Researcher: The target is a bacterial HEPN domain-containing protein: MSEELEIAKLWFQKAKNDLLNADNNLNAEKVPYDTVCFHCQQAAEKLLKAYLVGNKKPYPISHDLFLILEKILSLNNTAEKLRDALAILMPYAVEIRYPDDFFTPTEQDAKEARKAVNEILKWLENSMPEIFRAL

The starting antibody Fv, numbered sequentially along each chain, is: VH: QVQLQESGPGLVKPSQTLSLTCSFSGFSASDIFFGIGWIRQPSGKGLEWLAHIDAGNIEDYNPSLKSRLTISKDTSKNQVSLKITSVTAADTAVYFCAHELEFTSAFDYWGQGTLVTVSS VL: DIQMTQSTSSLSASVGDRVTITCRASQSISNFLNWYQQKPGKAVKLLIYSSSKLESGVPSRFSGSGSGTDYTLTISSLQQEDFATYFCQQYFNNPLTFGQGTKLEIK

How does it sit?

Modeller: It lies across the target's helices. Heavy-chain I32 and F33 rest against target K16, heavy-chain I58 and D60 meet target K115, and CDR-H3 covers target N118, L121 and E125. Light-chain F32, Y91 and F92 gather around target K81, K122 and N126. All structures and binding effects here are a prediction model's plausible guesses, not measurements.

Researcher: Does heavy-chain T104S with light-chain S30R give better affinity than the parent sequence has?

Modeller: No, predicted affinity is far poorer. In the parent, heavy-chain T104 touches target E125, while light-chain S30 meets target T78 and makes a backbone hydrogen bond to target N126. The candidate cannot be placed reliably, and neither mutation can be singled out.

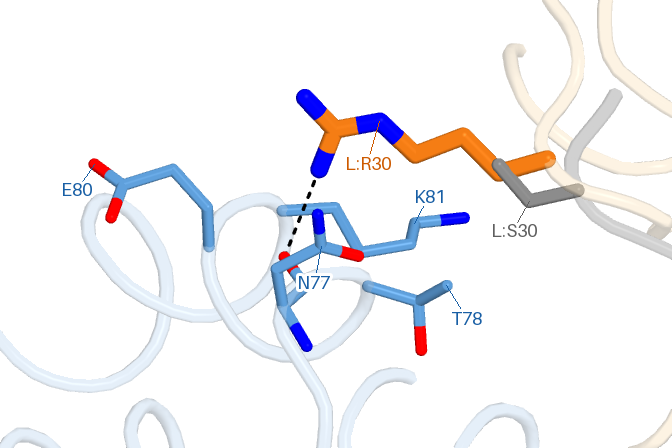
Light-chain S30R is shown near target T78, E80 and K81, with the old side chain gray, the new one orange and target residues blue. In every panel, a dashed line is a polar contact in that particular model; only those that persist from model to model count as bonds in the text.

Researcher: What outcome is expected for heavy-chain A55S with light-chain N94A?

Modeller: Binding is likely impaired. Heavy-chain A55 only grazes target D23 and N27, and light-chain N94 has no lasting contact. The candidate's placement is uncertain, and these sparse contacts don't explain the loss.

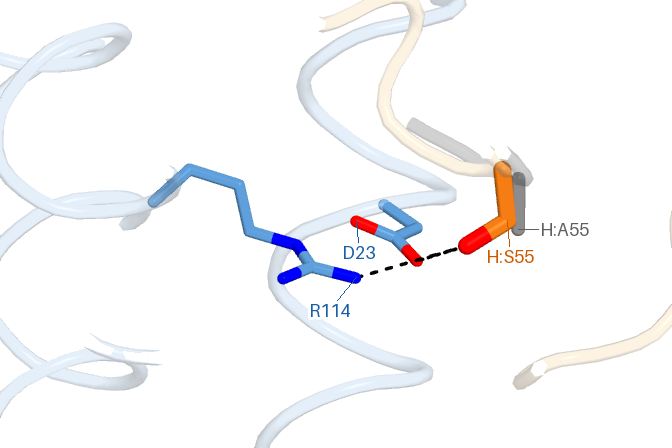
Heavy-chain A55S is shown with target D23 and R114.

Researcher: What's the likely effect of heavy-chain N57I?

Modeller: Likely no real change. This CDR-H2 residue trades a hydrogen bond with target N27 for packing against it, perhaps an even exchange. The parent sequence stays.

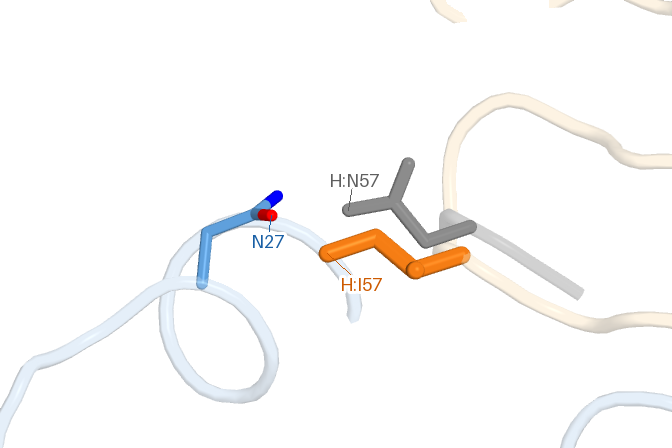
Heavy-chain N57I is shown beside target N27.

Researcher: Can I order light-chain F32D without worrying about losing binding?

Modeller: No, predicted binding drops sharply. The CDR-L1 phenylalanine lies against target K81, K122, W123 and N126. No dependable pose emerges with aspartate, but presumably a short, charged group cannot replace the ring's broad surface, even beside lysines.

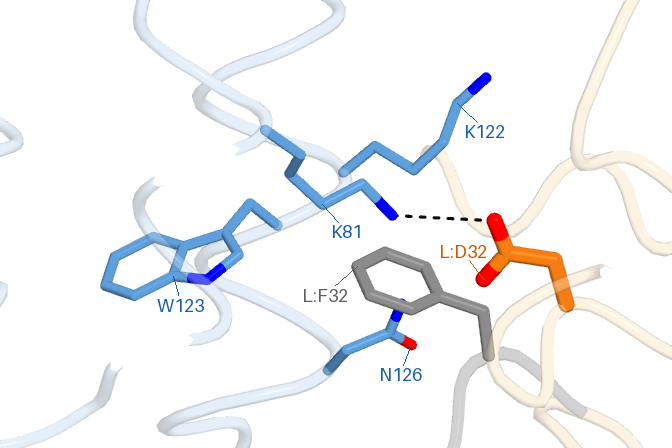
Light-chain F32D is shown among target K81, K122, W123 and N126.

Researcher: Is light-chain F92Q worth synthesizing for tighter binding?

Modeller: No, it is predicted to bind far worse. In CDR-L3, F92 presses against target K81 and hydrogen-bonds to it through the backbone. The new arrangement is unresolved, but glutamine may lack the flat, nonpolar face that suits lysine's hydrocarbon stem.

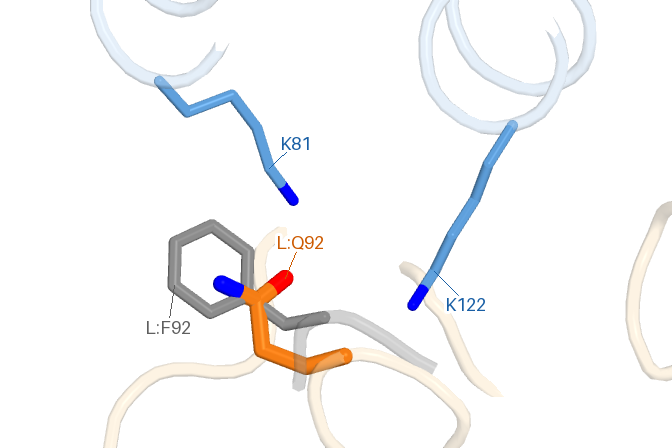
Light-chain F92Q is shown with target K81 and K122.

Researcher: Does light-chain F32S with light-chain Y91I improve affinity?

Modeller: No, expected affinity is much poorer. Both rings go, including Y91, which leans on target K122 and hydrogen-bonds to target N126. Lost aromatic packing is a plausible cause, though the pose is uncertain and the mutations' effects cannot be separated.

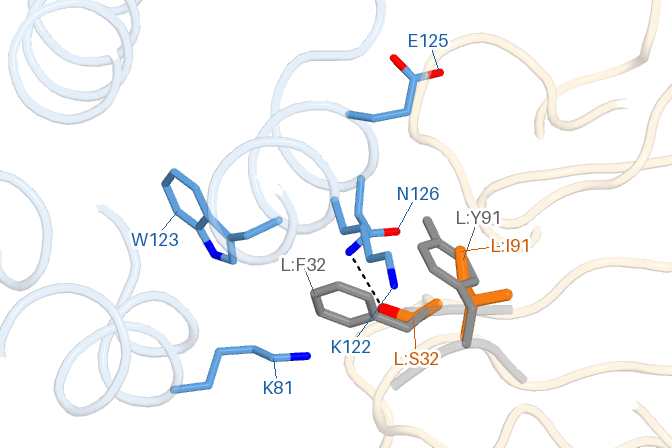
Light-chain F32S and Y91I are shown with target K81, K122, W123 and N126.

Researcher: Give me the expected outcome of heavy-chain F103T relative to the parent sequence.

Modeller: Binding is likely improved. The CDR-H3 phenylalanine contacts target N118 and L121. Threonine still touches L121, hydrogen-bonds to its backbone, and adds a backbone hydrogen bond to target E125. Heavy-chain F33 also reaches target L121, while heavy-chain E102 and T104 gain contacts with target E125. The smaller, polar side chain may let the loop settle closer. F103T joins the parent sequence.

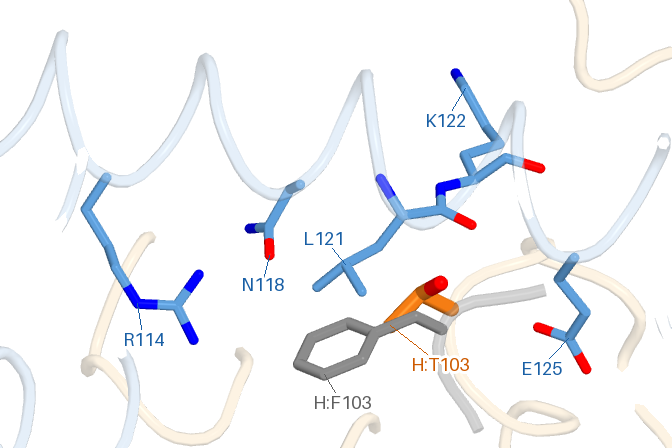
Heavy-chain F103T is shown with target N118, L121 and E125.

Researcher: What is heavy-chain D60S likely to do?

Modeller: A large loss in binding is predicted. The CDR-H2 aspartate forms a salt bridge with target K115, whereas the short, neutral serine finds no stable partner. That suggests the charge pair matters greatly.

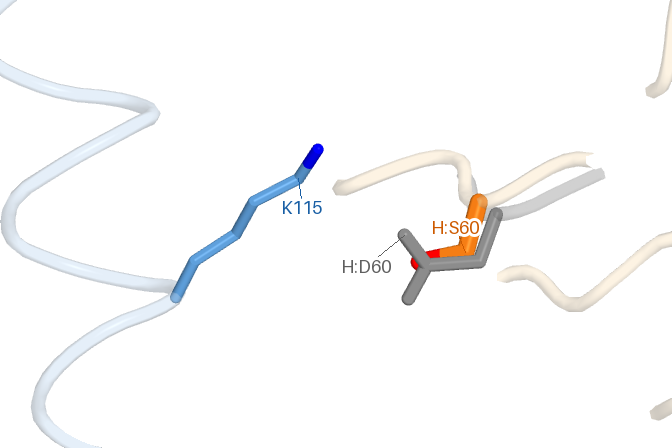
Heavy-chain D60S is shown beside target K115.

Researcher: Can I order heavy-chain E102V without risking binding?

Modeller: Yes, predicted binding improves greatly. The CDR-H3 glutamate touches target F132 and E125, putting two negative charges together. Valine only brushes target N118 and K122, so relief of repulsion seems the likelier cause than new packing.

Backbone hydrogen bonds also appear from heavy-chain I32, A55 and E59 to target R114, N27 and K115, respectively. Heavy-chain F33 lets go of target F12, and heavy-chain T103 of target L121. E102V is carried forward.

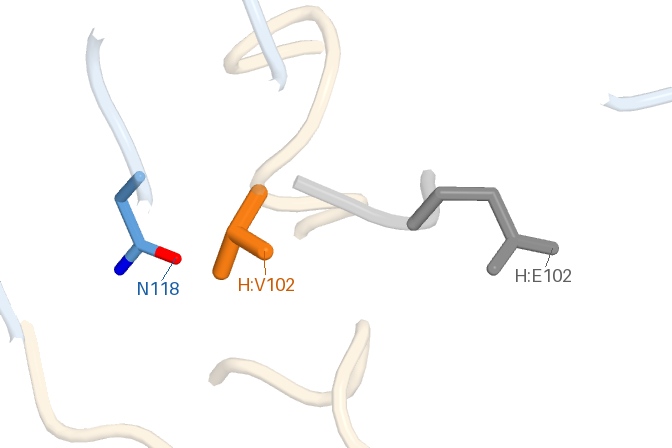
Heavy-chain E102V is shown near target N118, with the old binder laid onto the new pose.

Researcher: Is heavy-chain G56R with heavy-chain E59Y worth making for tighter binding?

Modeller: No, it is expected to bind much worse. Heavy-chain G56 skims target D23, L26 and N27, and heavy-chain E59 has that backbone bond to target K115. Added bulk might disrupt CDR-H2, but there is no trustworthy pose to show it.

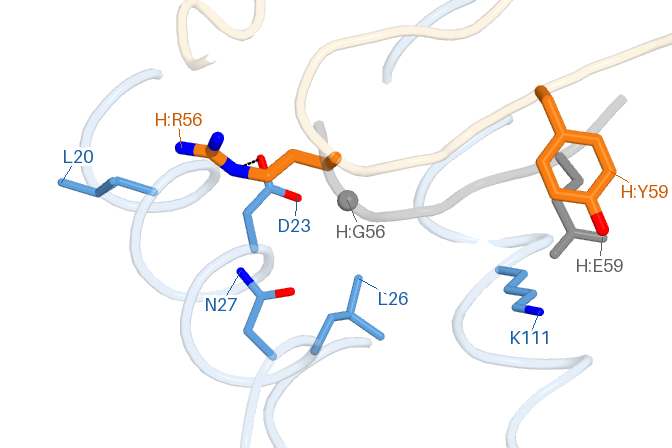
Heavy-chain G56R and E59Y are shown with target D23, L26, N27 and K111.

Researcher: Does heavy-chain A55Y with heavy-chain I58W give better affinity?

Modeller: No, modelled affinity is far poorer. Heavy-chain position 55 exchanges its backbone bond to target N27 for a hydrogen bond to target R114. Tryptophan keeps isoleucine's packing against target K111 and K115 but loses R114.

The binder shifts, gaining heavy-chain F33 contacts and a salt bridge from heavy-chain D54 to target R114. It loses the backbone bonds of heavy-chain I32 and E59, and the packing of heavy-chain T103 against target E125. The two large rings may together force a poorer fit.

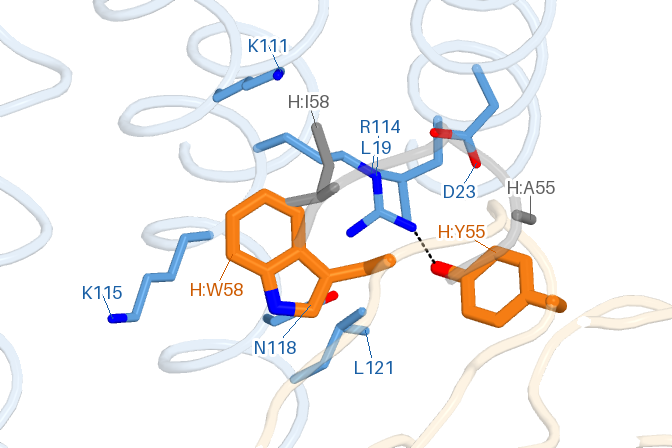
Heavy-chain A55Y and I58W are shown with target D23, K111, R114 and K115.

Researcher: What outcome do you expect for light-chain N31G with light-chain F32V?

Modeller: Binding is likely to be severely impaired. Light-chain N31 hardly meets target N126, but light-chain F32 rests against target K81, W123 and N126. Losing that ring again is a reasonable suspect, although glycine could also loosen the loop, and the new contacts are uncertain.

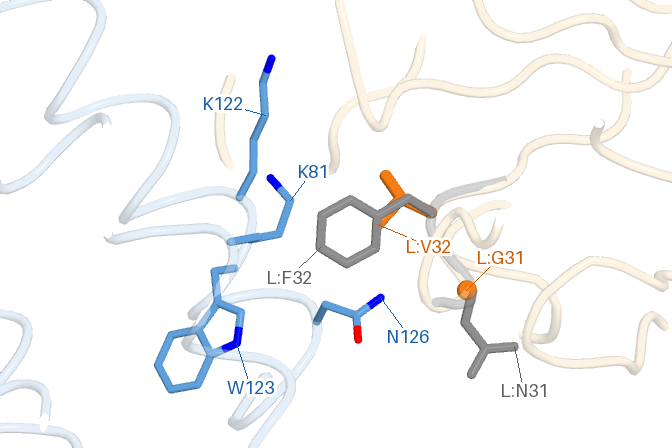
Light-chain N31G and F32V are shown near target K81, W123 and N126, with the candidate laid onto the parent's pose.

Researcher: What's the likely effect of light-chain K53F?

Modeller: Predicted binding is about the same. Either side chain at this CDR-L2 position touches target P129, so the charge seems dispensable. The parent sequence keeps lysine.

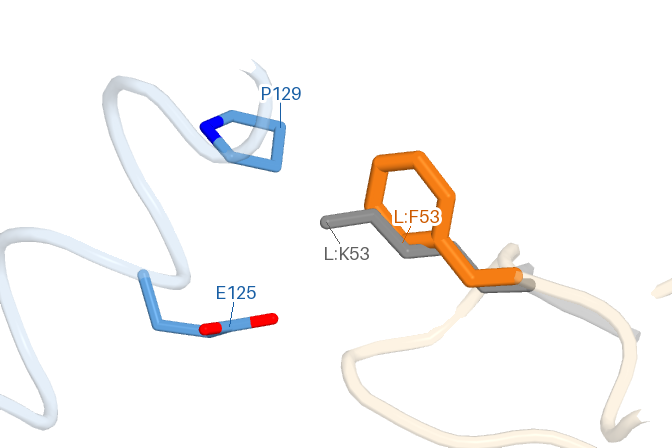
Light-chain K53F is shown with target E125 and P129.

Researcher: Can I order heavy-chain G56E with light-chain Y49W without losing binding?

Modeller: No, binding is predicted to fall steeply. The glycine lightly touches target D23, L26 and N27, and the framework tyrosine grazes target E125. Glutamate might crowd the site or repel target D23, but the candidate has no clear placement, and tryptophan could also be responsible.

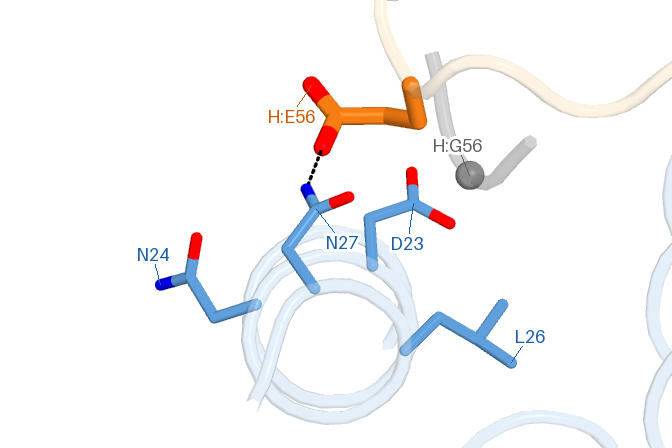
Heavy-chain G56E is shown with target D23, N24, L26 and N27.

Researcher: Is heavy-chain D54Y with light-chain F32Y worth synthesizing for tighter binding?

Modeller: Yes, likely worth it, as predicted binding improves. Heavy-chain position 54 gives up its hydrogen bond to target N118 for a glancing touch. Light-chain Y32 keeps a ring against target K81 and N126 but loses W123.

Elsewhere, heavy-chain N57 gains a backbone bond to target K111 and heavy-chain V102 settles against target N118, while heavy-chain A55 loses its bond to target N27. These exchanges don't clearly explain the gain, and neither mutation can take sole credit. Both enter the parent sequence.

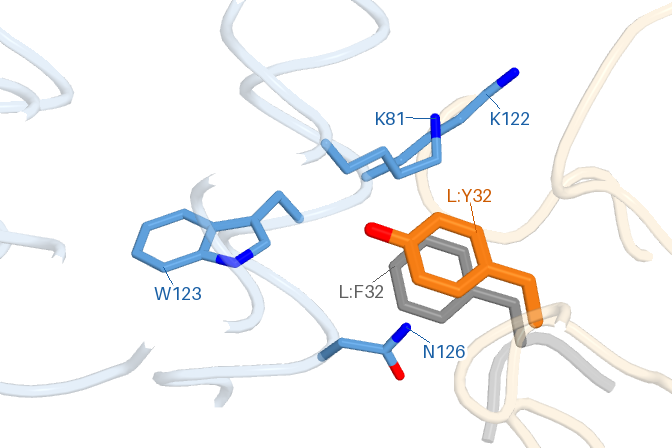
Light-chain F32Y is shown with target K81, K122, W123 and N126.

Researcher: Does heavy-chain A55Y with heavy-chain I58Y give better affinity than that parent has?

Modeller: No, predicted affinity is about equal. Where alanine only grazes target D23, heavy-chain Y55 packs against it, hydrogen-bonds to target N24 and makes a backbone bond to target N27. Heavy-chain Y58 retains isoleucine's packing and adds hydrogen bonds to target R114 and N118. Further contacts include a salt bridge from heavy-chain E59 to target K111. The cost of stripping water from polar groups may offset these additions. The parent sequence stays.

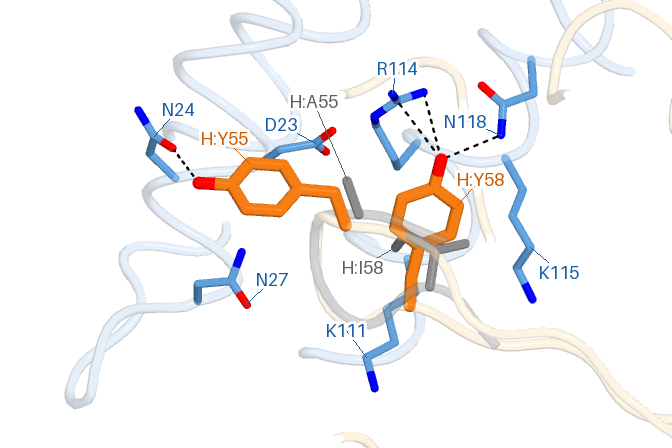
Heavy-chain A55Y and I58Y are shown with target D23, N24, N27, R114 and N118.

Researcher: Which design is best overall?

Modeller: The one with heavy-chain D54Y, E102V and F103T plus light-chain F32Y: VH: QVQLQESGPGLVKPSQTLSLTCSFSGFSASDIFFGIGWIRQPSGKGLEWLAHIYAGNIEDYNPSLKSRLTISKDTSKNQVSLKITSVTAADTAVYFCAHELVTTSAFDYWGQGTLVTVSS VL: DIQMTQSTSSLSASVGDRVTITCRASQSISNYLNWYQQKPGKAVKLLIYSSSKLESGVPSRFSGSGSGTDYTLTISSLQQEDFATYFCQQYFNNPLTFGQGTKLEIK

It is predicted to bind far better than the start, and its interface is modelled with confidence.

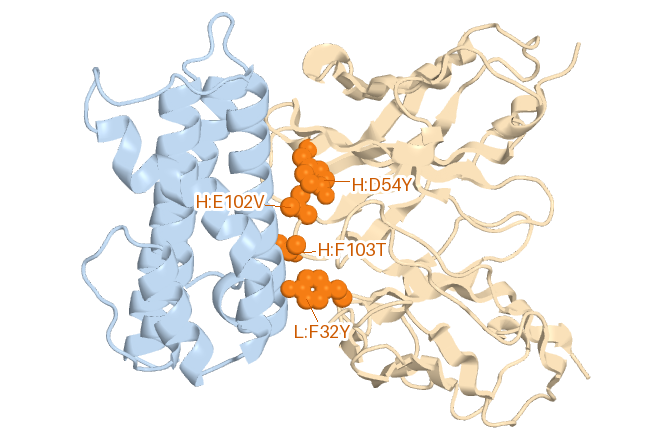
The whole final complex is shown with the target pale blue, the binder pale orange and side chains that differ from the start as orange spheres.

Researcher: What does this target want from a binder?

Modeller: The predictions favor aromatic rings at light-chain positions 32 and 92, against target K81, and an acidic side chain at heavy-chain 60, paired with target K115. Heavy-chain 58 should span target K111, R114 and K115, as isoleucine and tyrosine do. In CDR-H3 they favor compact, uncharged residues, with V102 against target N118, and T103 and T104 against target E125. Nonpolar heavy-chain I32 and F33 cover target K16, though no candidate varies them. Heavy-chain 57 and light-chain 53 each tolerate a nonpolar replacement.

They argue against a negative charge beside target E125, removing the light-chain rings, or breaking the salt bridge to target K115. Long, charged residues at heavy-chain 56 and tryptophan at heavy-chain 58 also look risky, although that evidence comes only from paired mutations.